Designing a minibinder against a periplasmic copper-binding protein

A tyrosine, offering both an aromatic ring and hydrogen-bonding groups, shares this binding site with several methionines. The target is a periplasmic copper-binding protein from Rhodobacterales.

Target sequence: MKILSLAAALAVTATTSFAGGDHDMSMGTVTNLDRKSNVVTINHGPLKNINMPAMEMGYAVAKPSMLKGLRKGSQIHFVVEQVNGQYIVTEIMK

Starting binder, with 65 residues and three helices: MEKEIEEALERLRKYIKNEIQYRDLVKYGRSEKSPEKKREFLDFLKQQLKQFEEEEAEMKRLFNN

Predicted complex (target, then binder):
Amino acid sequence: MKILSLAAALAVTATTSFAGGDHDMSMGTVTNLDRKSNVVTINHGPLKNINMPAMEMGYAVAKPSMLKGLRKGSQIHFVVEQVNGQYIVTEIMK
Amino acid sequence: MEKEIEEALERLRKYIKNEIQYRDLVKYGRSEKSPEKKREFLDFLKQQLKQFEEEEAEMKRLFNN
Repeated sequence: MKILSLAAALAVTATTSFAGGDHDMSMGTVTNLDRKSNVVTINHGPLKNINMPAMEMGYAVAKPSMLKGLRKGSQIHFVVEQVNGQYIVTEIMK
Repeated sequence: MEKEIEEALERLRKYIKNEIQYRDLVKYGRSEKSPEKKREFLDFLKQQLKQFEEEEAEMKRLFNN
């Protein structure tokens, strides 16, 4: 009898996000937080690493702990990476 | 130019796995009126589509091997 219910460790194939360099972090303001869905909405300048224009957009975060200490109005520096059809915040600094 | 943006967004739909993000992109594309910013957005969409479609084609070659 096997208990293979789901050895689906989602083996995180860590796509190594490249650190975009010192001046490649983008800046934005948190306009909404949804802690239940782990989504932060950011009004930000251009995201040079993915050629995204300045806009307001909701992003999933790579880890739920990244939302700690954030609140509406927080100004942050952050990195966004496209992973498997999602735009994900992979780094946040205050 | 709006027609090209709409076509790019429609083609992008199957690659974006986050519905909220897709809706945000559509909302931006419909609300932005600056020709310069529309051009920048279209360039972004085209770049994303190129990457997704190339990855899909490569996966098909590997999967069908």

Binder helix 2 lies against target M55, M57, G58 and Y87. Helix 3 covers target N51 to P53 and reaches target Q82 and Y87, while the loop before helix 2 meets target G85. All structures and effects on binding are computed rather than measured, each verdict reflecting how a modelled interface is rated. Each mutant is built on the best design so far, called the reference, and replaces it only by outranking it. Residues belong to the binder unless marked as the target's.

What does Y15A+K17N+N18H do to the starting design?

Result: Predicted binding is weaker. N17 keeps the backbone hydrogen bond to target G85, A15 grazes that glycine as the tyrosine does, and H18 settles against target Q86. These contacts do not explain the decline.

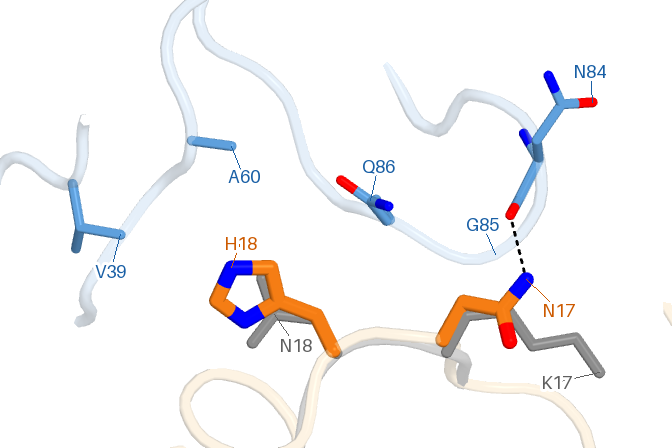
K17N+N18H near target G85 and Q86, with old side chains gray, new ones orange and target residues blue. The close-ups each come from a single predicted structure, whose polar contacts are dashed; a bond that most other predictions lack is treated as absent in the text.

How does Q21S+D24N, in helix 2, fare?

Result: Predicted affinity is lower. S21 still bonds to the backbone of target Y87 but loses target M57 and G58, plausibly because serine is too short to span them. N24 preserves the aspartate's contacts, though neither substitution is tested alone.

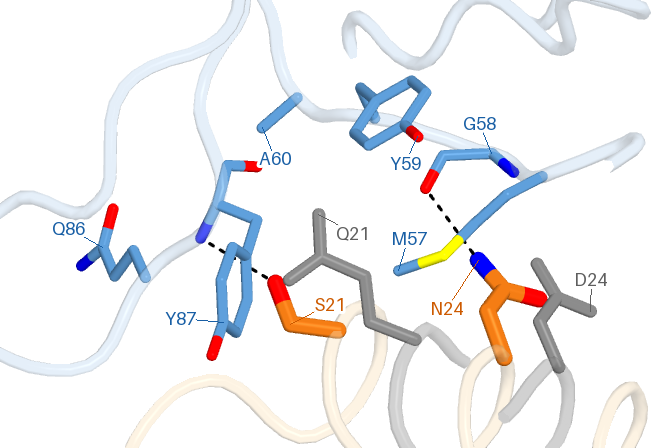
Q21S+D24N beside target M57, G58 and Y87.

What follows from I16T+N18Y+D24L+Y28W?

Result: The mutant is predicted to bind far worse, and it cannot be placed reliably. Leucine cannot reproduce a side-chain hydrogen bond to target G58, and threonine offers target Y87 less hydrophobic surface than I16, but any of the four could be responsible.

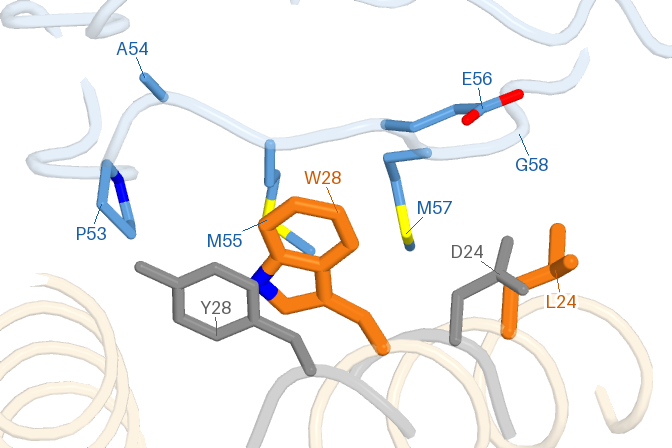
D24L+Y28W with target P53, M55, M57 and G58.

How does Y15N+L25R+F41H+F52N compare?

Result: Predicted binding is greatly reduced, leaving no dependable bound arrangement. In the reference, L25 and F41 together cover target P53, M55 and M57, while F52 rests on target Q82 and G85. Making them all more polar probably removes too much hydrophobic contact.

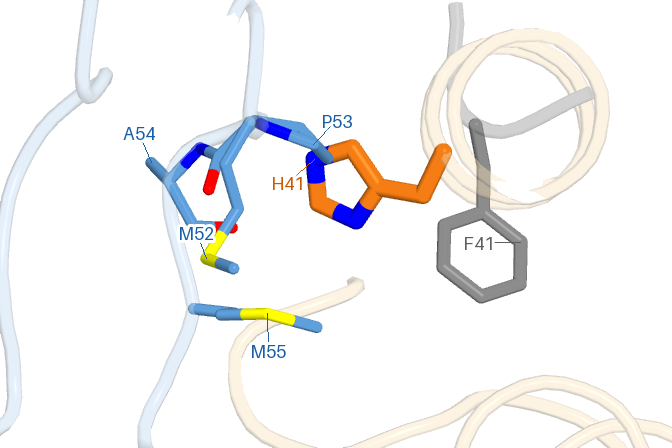
F41H, overlaid on the reference pose, near target P53 and M55.

What happens with Q21S+E40Y?

Result: Predicted affinity is much lower. Y40 makes fuller contact with target P53, but S21 only brushes target M57 and Y87, the glutamine's hydrogen bonds disappear, and the binder shifts. The added ring apparently cannot compensate.

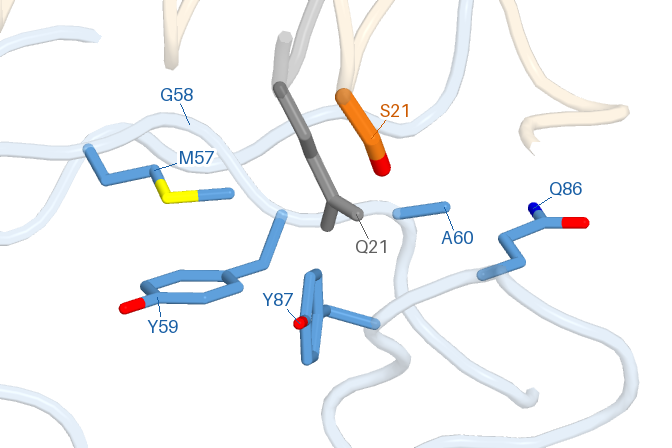
Q21S beside target M57, G58 and Y87.

What is the effect of K17Q+F41K?

Result: The mutant is inferior by the score. Q17 loses the backbone bond to target G85, and K41 gives up the phenylalanine's contacts with target P53 and M55, a nonpolar surface unlikely to suit a charge. Q21 also loses its bond to target G58.

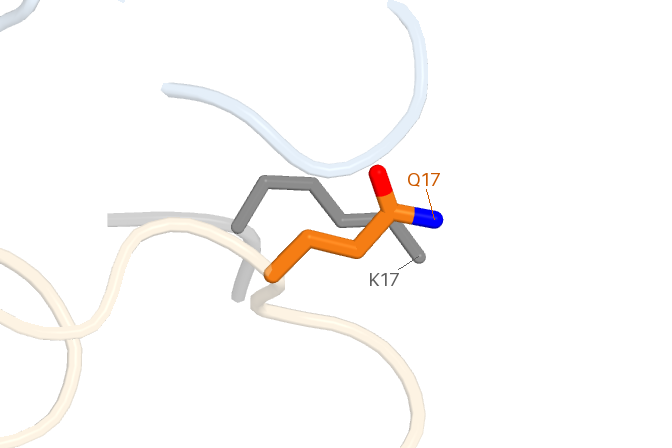
K17Q, with the old binder overlaid on the new pose and no target residue close enough to draw.

How does F41G+F44L, in helix 3, turn out?

Result: Predicted binding is far weaker, and the binder's placement becomes uncertain. Between them, the reference's rings cover target N51, M52, P53, M55 and Y87. Smaller residues probably leave that surface poorly covered, and glycine may also loosen the helix.

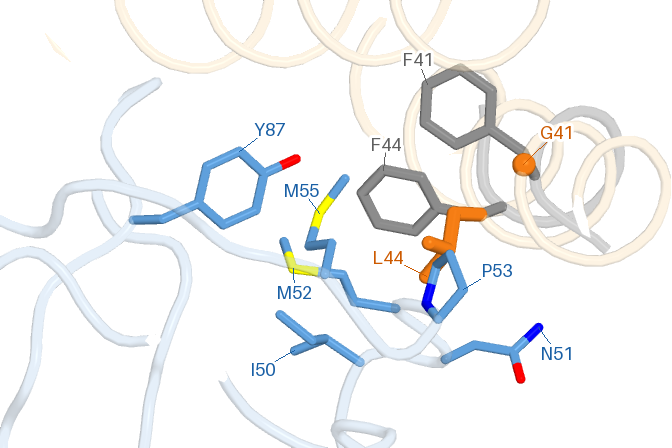
F41G+F44L, overlaid on the reference pose, with target N51, M52, P53 and M55.

What does Q21N do on its own?

Result: Predicted affinity is higher, and this mutant becomes the reference. Asparagine, one methylene shorter, still touches target M57 and Y87 and bonds to the backbone of target G58 and Y87. Neighboring I20 now reaches target V39 and G58, suggesting that the shorter amide lets helix 2 sit closer.

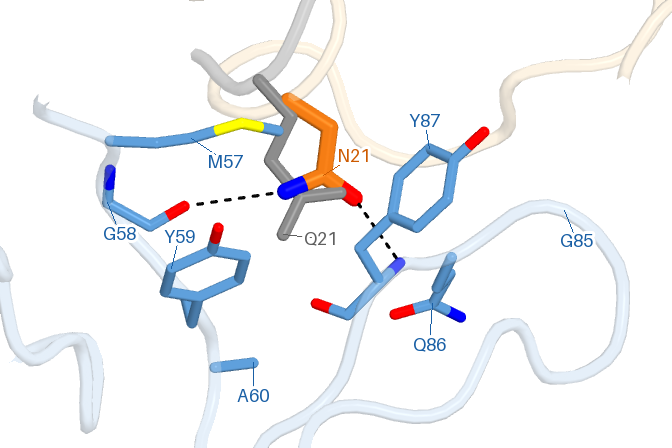
Q21N with target M57, G58 and Y87.

Where does E10Q+D24F+L25F+M59R stand?

Result: It is far inferior by the score, with no trustworthy model of the complex. Positions 10 and 59 have no lasting target contact in the reference. F24 lacks a polar group for target G58, and adjacent rings may crowd target M57, but the causes cannot be separated.

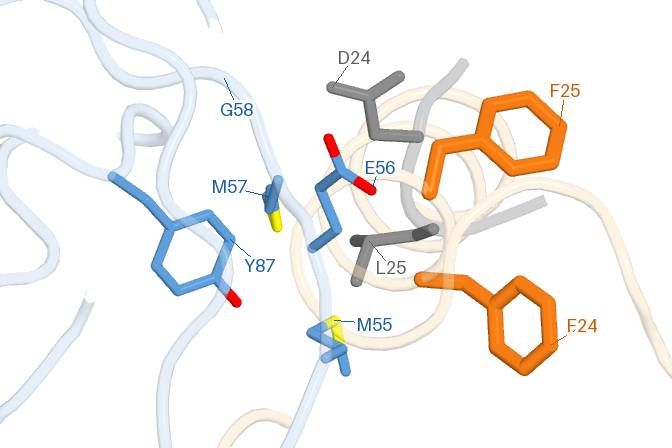
D24F+L25F, overlaid on the reference pose, near target M55, M57 and G58.

What comes of D24T+E40I+Q47E+F52D?

Result: Predicted binding is sharply reduced. I40 gains contact with target P53, but T24 loses the hydrogen bond to target G58 and E47 the one to target N51. D52 merely skims target Q82, where the ring had rested. The losses probably add up.

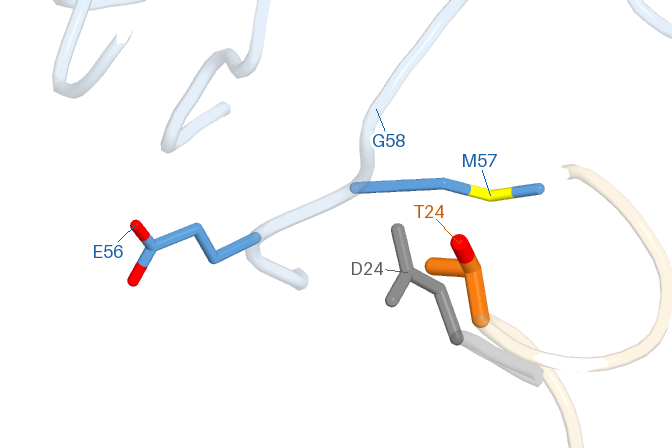
D24T beside target E56, M57 and G58.

How does F41W alone perform?

Result: It is predicted to bind worse. Tryptophan still touches target P53 and M55, but F44 loses target Y87. The larger ring may disturb the fit of its neighbor one helical turn away.

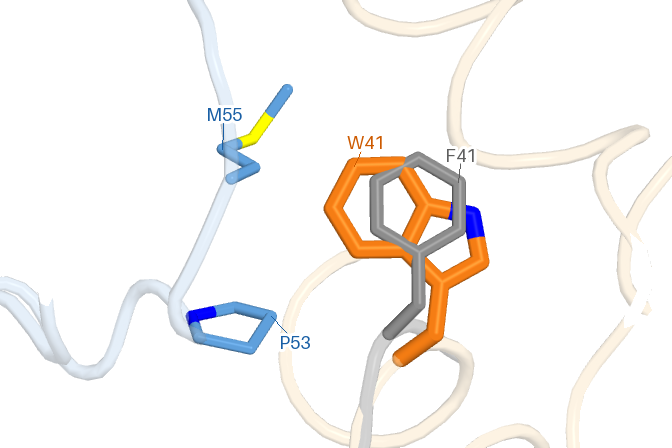
F41W with target P53 and M55.

What does N21M+Q47I+F52T change?

Result: Predicted affinity is far lower. M21 and I47 stay against the target but lack the amides' hydrogen bonds, and K17 detaches from target G85. New bonds from T52 to target Q82 and from Q48 to target I50 seem insufficient replacements.

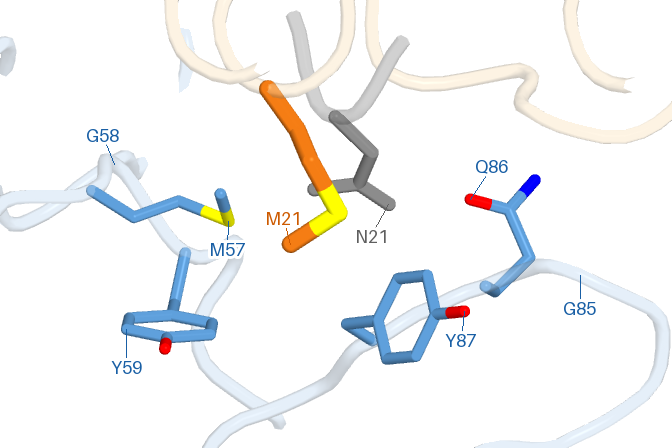
N21M near target M57, G58 and Y87.

What about N21L+F44M?

Result: Predicted binding is much weaker, and no reliable pose emerges. Leucine resembles asparagine in size, but its side chain cannot bond to target G58 or Y87. Methionine lacks the flat face that F44 presents to the loop around target P53. Either could matter.

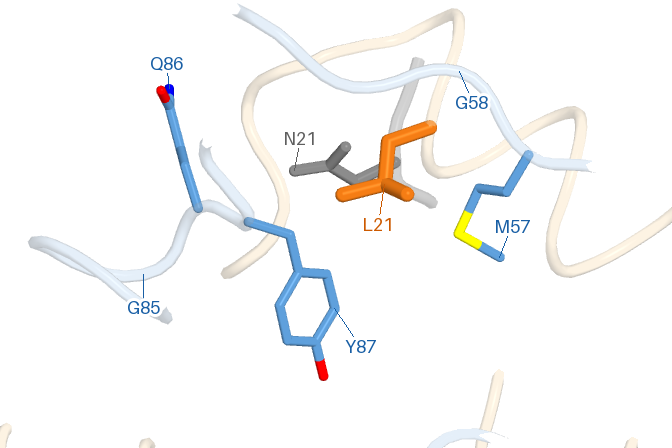
N21L beside target M57, G58 and Y87.

How does I16V+F44I fare?

Result: The pair is predicted to bind much worse. V16 retains target Y87, whereas I44 keeps target N51 and P53 but loses target M52 and Y87. F41 also slips off target M55. Hydrophobicity alone may be inadequate at position 44, although V16 could contribute.

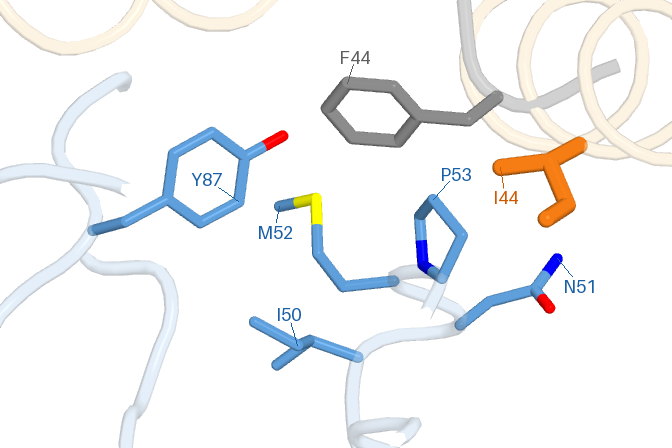
F44I with target N51, M52, P53 and Y87.

What is the effect of Q48F?

Result: Predicted affinity is much lower. The ring lies against target Q82 and Y87 but forfeits the glutamine's hydrogen bond to that tyrosine, which also loses contact with binder I16. This single substitution suggests that a polar partner matters more here than added bulk.

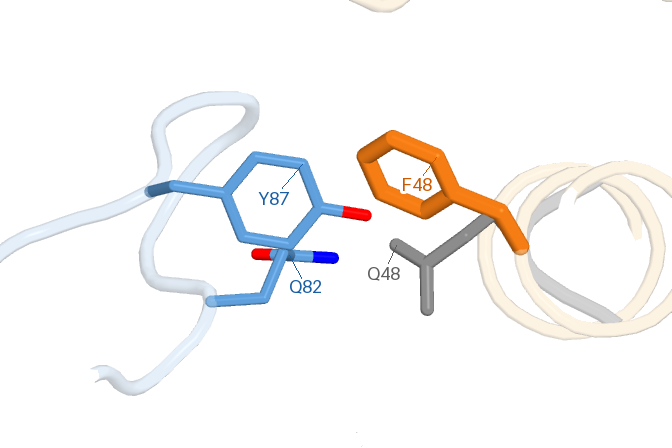
Q48F near target Q82 and Y87, with the old binder overlaid on the new pose.

What happens with D24S+Y28H?

Result: Predicted binding is improved, and both substitutions join the reference. S24 maintains contact with target M57 and the bond to target G58, H28 stays on target M55, and Q47 adds packing against target N51. Serine may supply the bond without the cost of burying a charge, but its share is not isolated.

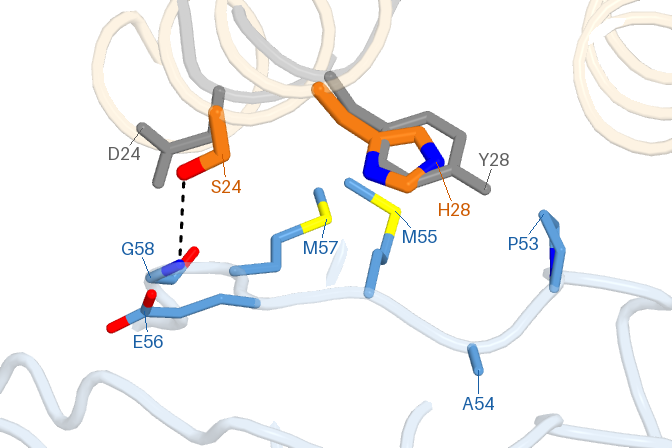
D24S+Y28H beside target M55, M57 and G58.

How does A8T+N18S+L25F+S31K compare?

Result: Predicted binding is stronger, making this the reference. F25 keeps the leucine's contacts with target M55 and M57 and extends to target M52 and Y87, while I16 and F44 relinquish that tyrosine. S18 eases away from target Q86, and T8 and K31 make no stable target contact. A ring nestled among methionines is the likeliest explanation, though unproven. Its earlier showing alongside D24F may reflect the residues around it.

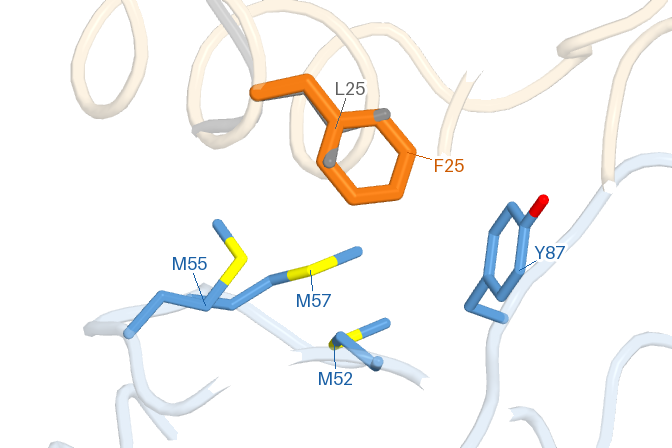
L25F with target M52, M55, M57 and Y87.

What does E2D+S34D+D43N do?

Result: The mutant is superior by the score and becomes the reference. None of these positions consistently touches the target before or after, so the contacts do not explain the gain.

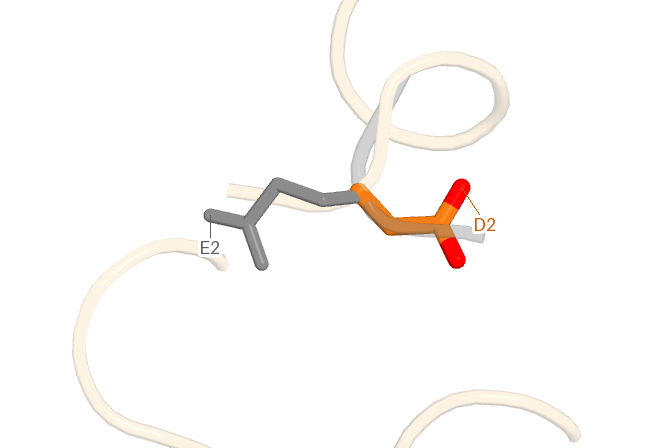
E2D, with no target residue close enough to draw.

How does F41R turn out?

Result: Predicted binding is greatly reduced. Arginine bonds to the backbone of target A54 but abandons target P53. F25 also loses target M55, and Q47 its bond to target N51. A flexible, charged side chain appears to be a poor replacement for a ring against proline.

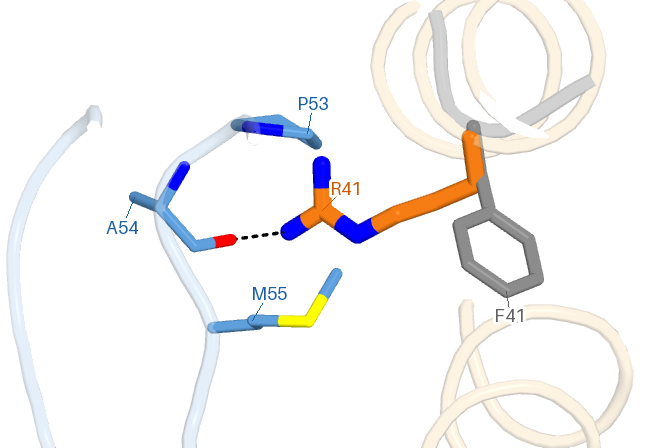
F41R near target P53, A54 and M55, with the old binder overlaid on the new pose.

The best design combines Q21N, D24S+Y28H, A8T+N18S+L25F+S31K and E2D+S34D+D43N. It is predicted to bind far better than the start, with a confidently modelled interface.

Final sequence: MDKEIEETLERLRKYIKSEINYRSFVKHGRKEKDPEKKREFLNFLKQQLKQFEEEEAEMKRLFNN

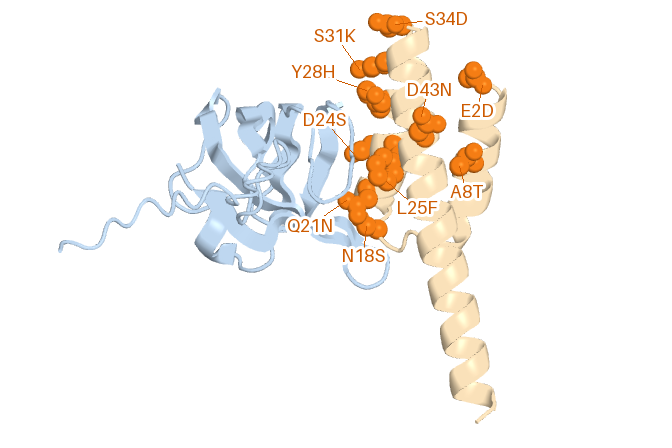
The final complex, with the target pale blue, the binder pale orange and side chains that differ from the start as orange spheres.

Against this target, the predictions favor compact polar side chains facing the strand backbone and aromatic rings over the methionines and proline. On helix 2, that means asparagine at 21 bridging target G58 and Y87, a small hydrogen-bonding residue such as serine at 24, and phenylalanine at 25 among the methionines. I20 and H28 flank them, on target V39 and M55 respectively, and the backbone of K17 pairs with target G85.

On helix 3, the predictions favor phenylalanines at 41 and 44 around target P53 and another at 52 on target Q82 and G85, with glutamines at 47 and 48 bonding to target N51 and Y87. The clearest things to avoid, each tested alone, are tryptophan or arginine at 41 and phenylalanine at 48. Combined substitutions also argue, less directly, against removing the amide at 21, putting large hydrophobic residues at 24, or giving up the rings at 44 and 52.